# Shaping a minibinder against a bacterial cytidine deaminase

A tyrosine in a helical stretch is the landmark of this site on bacterial cytidine deaminase, offering an aromatic face and a hydroxyl group amid several loops. The enzyme converts cytidine to uridine, and its partner here is an 89-residue minibinder. All structures and outcomes below are computed, and none is measured.

Target sequence: MEKLTEKEEKELTAAAAKVREKAHAPYSEFQVGAALLCKSGKVFTGCNVENASYGLCICAERGAVMAAVAAGERQFKGIVVITDAQPAASPCGACRQFLVEFNPEMQVVSTNLQGERRSWSAAELLPGYFSFGENDDTEPDDETDPGDKRWGV

Starting binder: GLSPDEVRRNLRRVIRALKRYARDTGDERFRQQVDQLEAVINQHPNNKYMLRDAAAVFEREGLDLDNPESLLKLYKEVRKPAVRAMHYQ

Modelled complex:
């Protein structure tokens, strides 16, 4: 697993907290911020953008990934996600698949405004993730929607 | 406290009442919003944050499903934890 340094994580947490305030979440009233560190050292942020058609809601993590890719970055080291959820929540299934596409070994840190912290690799969050032959453990027979994190591990 | 099964049952009861309200008032936009809320809940039936927060709503507000003002308050309060489930587990 890739590991953010203490300095990197602190800087990403601050950036995620700042962008979280910009969320468009009128339906959930739940603001999420994300800060993605690329291996180049560049940081990209995202916040959730909800839609009246709820299936079109875009999570903060996916926003950060899209910003990084649009800037030409494809090599990710880690991401910090901040919410006000108690306990600190993990990324949704769509975001887990999004992150693992780029680096199964990237570090994912979830934190909340109370300072609670949880961490995994992207692969740990999505055991048996879908890929076209690059993961030799369980892809052909696994459901990629883990519902409950403990299912499939 | 309400069990997860009781919370899911109450969510279904609220959805049914909201559908009746939308039909009786002819509010097609609201009916579509209720259908989307139902879909989100059904996609995340075991989300622990949704179930806990919905339980808290039902314990505070009760289930007065025949009063339109109470029903619409339940809609707004249930929508929050349901849509939140789109963003985390």

That tyrosine is target Y54, and it meets Q36 and V40 from the binder's second helix. The binder's third helix faces the target loop from Q86 to A89, while its fourth runs past target Y54 and the loop from Y27 to F30. The binder's tail ends beside target S90 and C92. Each round modifies the running best, initially the starting binder.

## Round 1: V83S

With V83S, predicted binding goes down. Valine 83, in the binder's fourth helix, rests against target Y27, S28 and Y54. Serine keeps S28 and Y54 but no longer reaches Y27. A small polar side chain is probably a poor filler for a space bordered by aromatic rings, and valine stays.

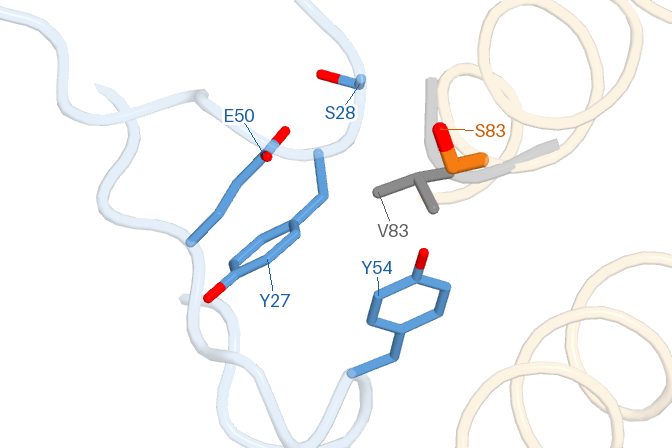
Binder V83S near target Y27, S28 and Y54, with the old side chain gray, the new one orange and target residues blue. In every panel, a dashed line is a polar contact in that particular model; a bond that most other predictions lack is treated as absent in the text.

## Round 2: V40S+Y88K

The V40S+Y88K variant is expected to bind more weakly than the running best. Serine at binder position 40 only grazes target Y54, which valine touches firmly. In the tail, lysine retains the tyrosine's contacts with target F30 and A89, reaches further along the site and forms a salt bridge with target E61. Either the lost nonpolar contact or the cost of enclosing a charge could outweigh that gain, and both substitutions are dropped.

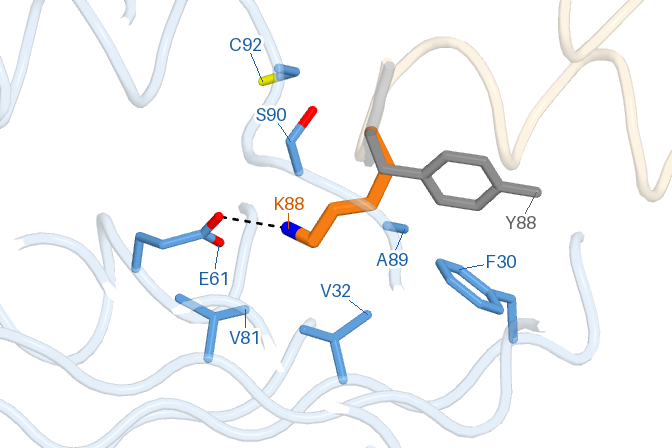
Binder Y88K among target residues including F30, E61 and A89.

## Round 3: L37M+M86A

The binder bearing L37M+M86A is predicted to engage the target less tightly than the running best does. Binder position 37, in the second helix, just brushes target Y54 with either side chain. In the fourth helix, M86 lightly touches target Y54, G55, C59 and C92, whereas alanine makes no lasting contact. The methionine may be useful filler, but the two substitutions are not tested separately. Neither is kept.

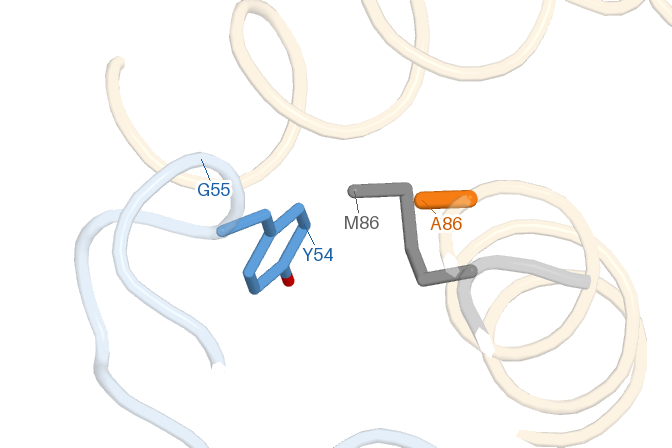
Binder M86A beside target Y54 and G55.

## Round 4: R79I+Q89L

R79I+Q89L is a large predicted regression from the running best. Binder R79, in the fourth helix, originally lies against target Y27 and Y54, and the terminal Q89 hydrogen-bonds through its backbone to target S90. With both made hydrophobic, the binder cannot be placed reliably on the target, so there are no new contacts to explain the result. The pair is discarded.

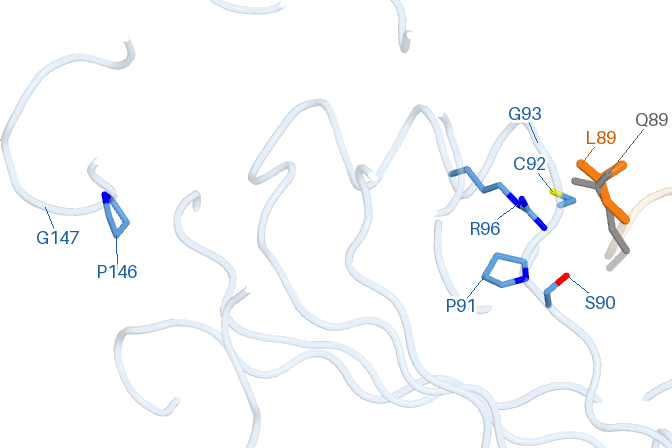
Binder Q89L near target S90, C92, G93 and R96.

## Round 5: Q36L

Against the running best, Q36L is predicted to leave a poorer binder. The glutamine hydrogen-bonds to the backbone of target A52 and Y54. Leucine preserves the contact with target S53 and Y54 but has no polar group to make those bonds. Their loss is the likely cost, and Q36 remains.

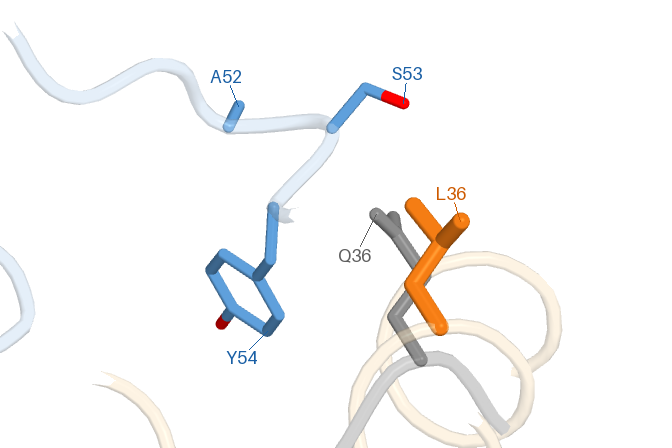
Binder Q36L beside target A52, S53 and Y54.

## Round 6: K80V

Modelled binding falls with K80V. From the binder's fourth helix, lysine lies along target S28 and E29 and forms a salt bridge with the glutamate. The short, neutral valine still touches E29 but loses both S28 and the charge pairing. This acidic spot appears to suit a long, positive side chain, so lysine is retained.

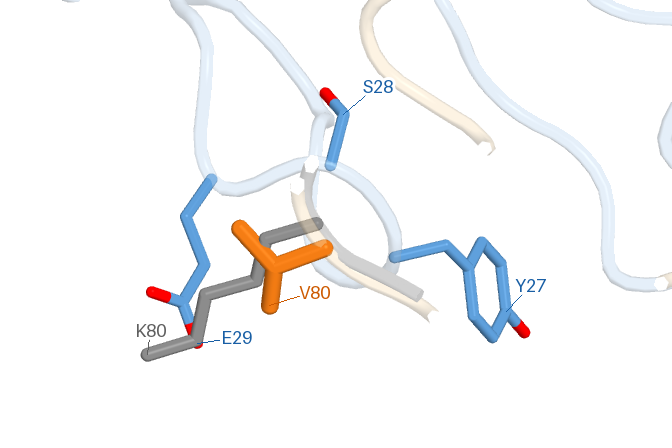
Binder K80V next to target Y27, S28 and E29.

## Round 7: Y49R

With Y49R, binding is expected to increase relative to the running best. In the binder's third helix, arginine reproduces the tyrosine's hydrogen bonds to the backbone of target P87 and A88, and its contacts with P87 and A89. It also brings a like charge near target R118, so the local contacts do not explain the gain. A small shift in the pose may contribute, since binder H87 now lies against target E50, and binder Q89 reaches target R96 and bonds to the G93 backbone. Y49R is carried forward.

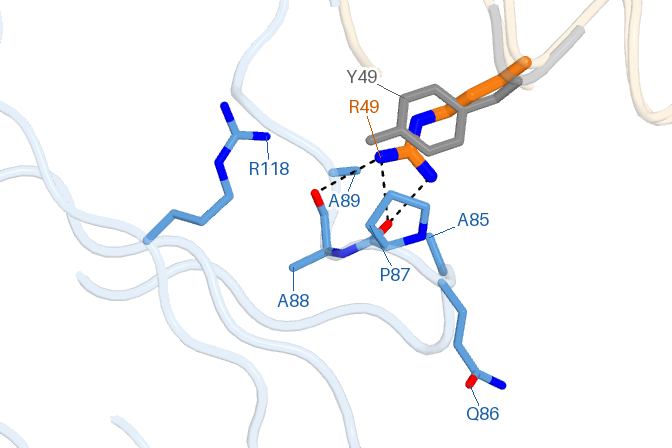
Binder Y49R near target P87, A88, A89 and R118.

## Round 8: K80L+R84Y

The binder carrying K80L+R84Y is predicted to hold the target far less tightly than the running best does. The substitutions remove neighbouring positive charges from the fourth helix: K80 pairs with target E29, while R84 touches target F30 and bonds to the S28 backbone. No dependable arrangement of the complex emerges, and this round alone cannot apportion the damage. Both are set aside.

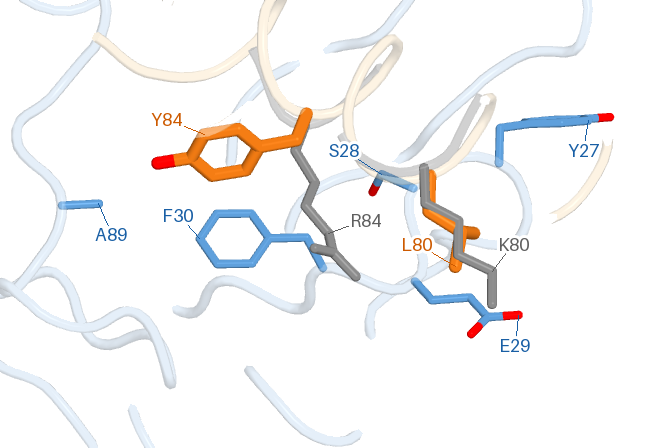
Binder K80L+R84Y by target S28, E29 and F30.

## Round 9: R79Q

R79Q brings essentially no predicted change from the running best. Glutamine keeps the contact with target Y27 and exchanges arginine's packing against target Y54 for a hydrogen bond. Binder M86 settles against that same tyrosine, while hydrogen bonds from binder H87 to target N48 and binder Q89 to target G93 disappear. Gains and losses seem to balance, and the running best keeps R79.

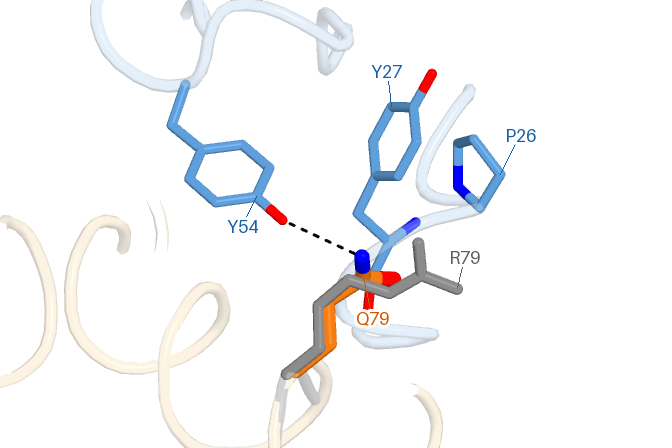
Binder R79Q near target P26, Y27 and Y54.

## Round 10: R79Q+H87F

Compared with the running best, R79Q+H87F is predicted to give a weaker binder. Because R79Q alone is about neutral, suspicion falls on H87F, in the fourth helix. Histidine sits against target F30 and hydrogen-bonds to target N48 and E50. Phenylalanine adds contact with target C57 and C59 but cannot make those bonds, and binder Q89 also loses its hold on target G93 and R96. This pocket apparently needs a polar ring more than extra nonpolar surface. Neither substitution is adopted.

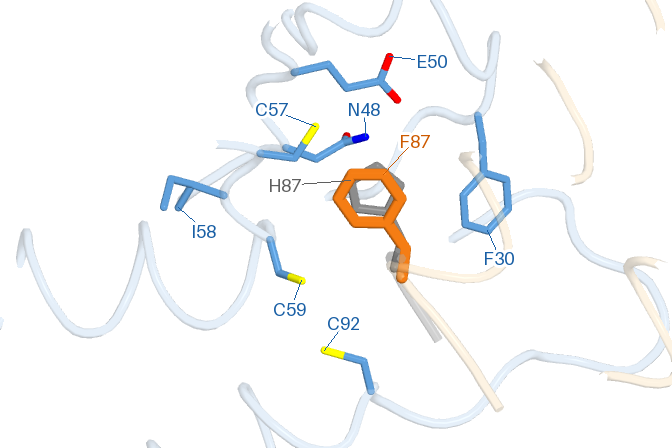
Binder H87F among target F30, N48, E50, C57 and C59.

## Round 11: Q89F

Predicted binding drops with Q89F. In the running best, the binder's last residue bonds to target S90 through its backbone and to target G93 and R96 through its side chain. Phenylalanine still touches target C92 and R96 but makes none of these hydrogen bonds. The bulky ring may displace the tail, and glutamine stays.

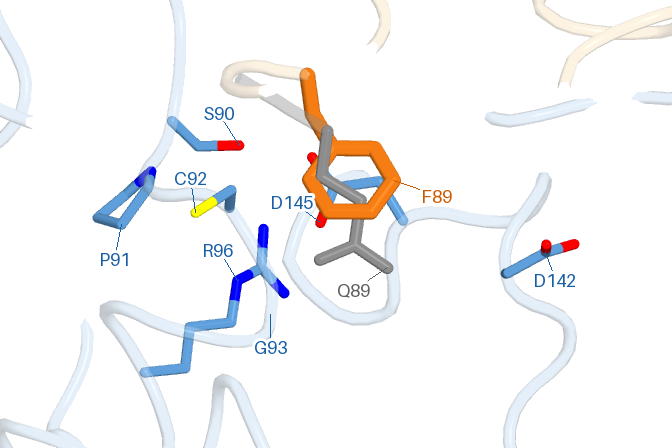
Binder Q89F near target S90, C92, G93 and R96.

## Round 12: Q89V

For the Q89V variant, binding is expected to decrease relative to the running best. The smaller valine preserves the backbone bonds to target S90 and the contacts with target C92 and R96, losing only the side-chain bonds to G93 and R96. Together with round 11, this suggests that the glutamine's amide itself is useful, so Q89 is kept.

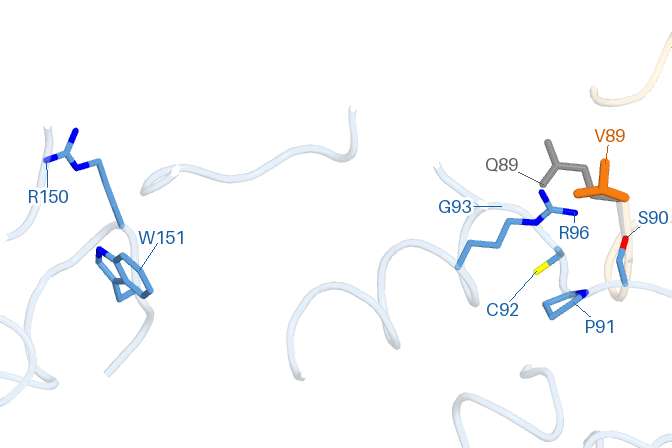
Binder Q89V beside target S90, C92, G93 and R96.

## Round 13: R84Y

The binder bearing R84Y is predicted to engage the target much less tightly than the running best does. Tyrosine touches target F30 but gives up S28. The disturbance spreads, as binder H87 loses target F30 and binder R49 loses its packing against target P87 and A89. A rigid, neutral ring seems to fit badly where a flexible cation sat, which could also account for round 8. The substitution is rejected.

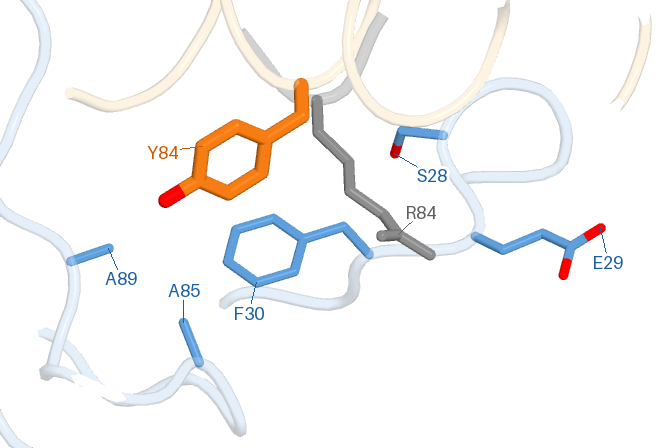
Binder R84Y next to target S28, E29 and F30.

## Round 14: V83I+R84K

V83I+R84K is a predicted improvement on the running best. Isoleucine keeps valine's contacts with target Y27, S28 and Y54 and extends to target E50. Binder Y75 and M86 also pick up contacts with target Y54. Like tyrosine, lysine at binder position 84 touches only target F30, so the lost S28 bond is unlikely to explain round 13 by itself. Charge or flexibility probably matters more. The substitutions share the credit for now, and both go forward.

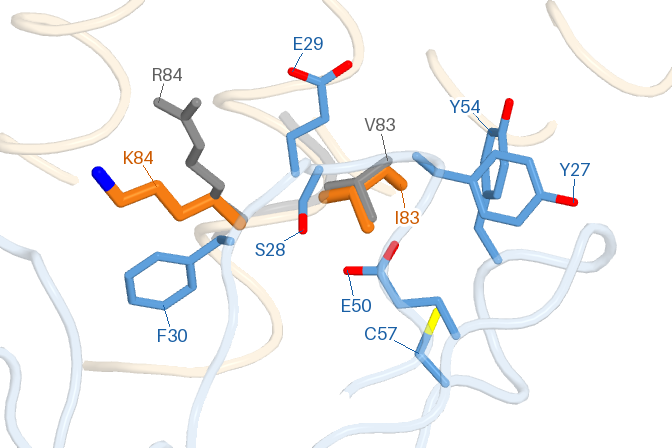
Binder V83I+R84K near target Y27, S28, F30, E50 and Y54.

## Round 15: L37N+Y88L

Against the running best, L37N+Y88L is predicted to leave a far poorer binder. Asparagine at binder position 37 gains a hydrogen bond to target Y54, and leucine in the tail touches target F30 as well as A89. Meanwhile, binder Y75 loses its bond to target Y54, and binder R79 leaves target Y27. These exchanges do not readily explain so large a drop, and neither substitution can be singled out. Both are dropped.

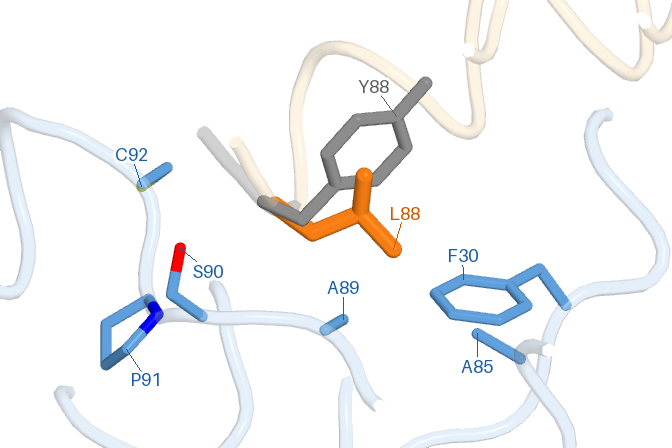
Binder Y88L near target F30, A89 and S90.

## Round 16: R79Q+I83V

With R79Q+I83V, predicted binding goes up. Binder Q79 lies against target Y27 and Y54 and also hydrogen-bonds to Y54, which loses its bond to binder Y75. The restored valine gives up target E50 but keeps Y27, S28 and Y54. Both substitutions are kept, although their separate effects are unresolved. This design differs from the neutral round 9 variant only by R84K, which implies that lysine helps, at least alongside Q79.

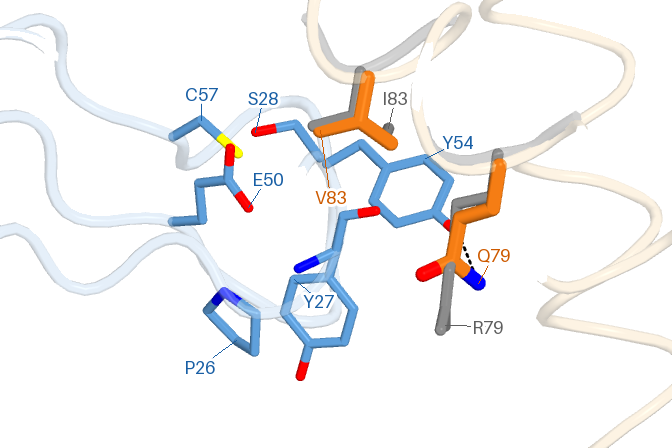
Binder R79Q+I83V near target Y27, S28, E50 and Y54.

## The final design

The round 16 design is the best overall. It differs from the start by Y49R+R79Q+R84K and is predicted to bind far better, with a confidently modelled interface.

Final binder: GLSPDEVRRNLRRVIRALKRYARDTGDERFRQQVDQLEAVINQHPNNKRMLRDAAAVFEREGLDLDNPESLLKLYKEVQKPAVKAMHYQ

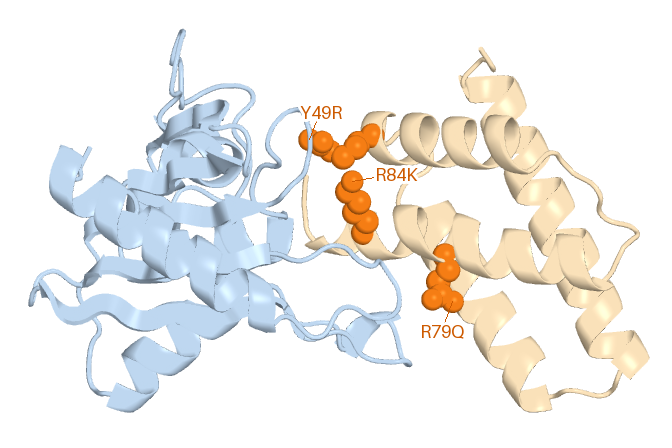
The whole final complex, with the target pale blue, the binder pale orange and side chains that differ from the start as orange spheres.

## What this target wants from a binder

The predictions favor surrounding target Y54 with both nonpolar and polar partners. Binder V83 lies against it and Y27, supported by V40 and M86, while Q36 bonds to the nearby target backbone and Q79 bonds to the tyrosine. Position 83 accepts valine or isoleucine, and position 79 glutamine or arginine.

Along the target loop from S28 to F30, they favor flexible positive side chains, with binder K80 pairing with E29 and K84 against F30. Arginine is preferred to tyrosine at binder position 49, facing target P87 and A89. Binder H87 supplies a polar ring for target N48 and E50, and binder Q89 ties the tail to target S90 and G93.

The predictions disfavor hydrophobic replacements at binder positions 36, 80, 87 and 89, serine at 83 and, most strongly among single substitutions, tyrosine at 84. Changes to binder L37, V40, M86 and Y88 appear only in pairs that lower predicted binding, so the case for keeping each of them is less certain.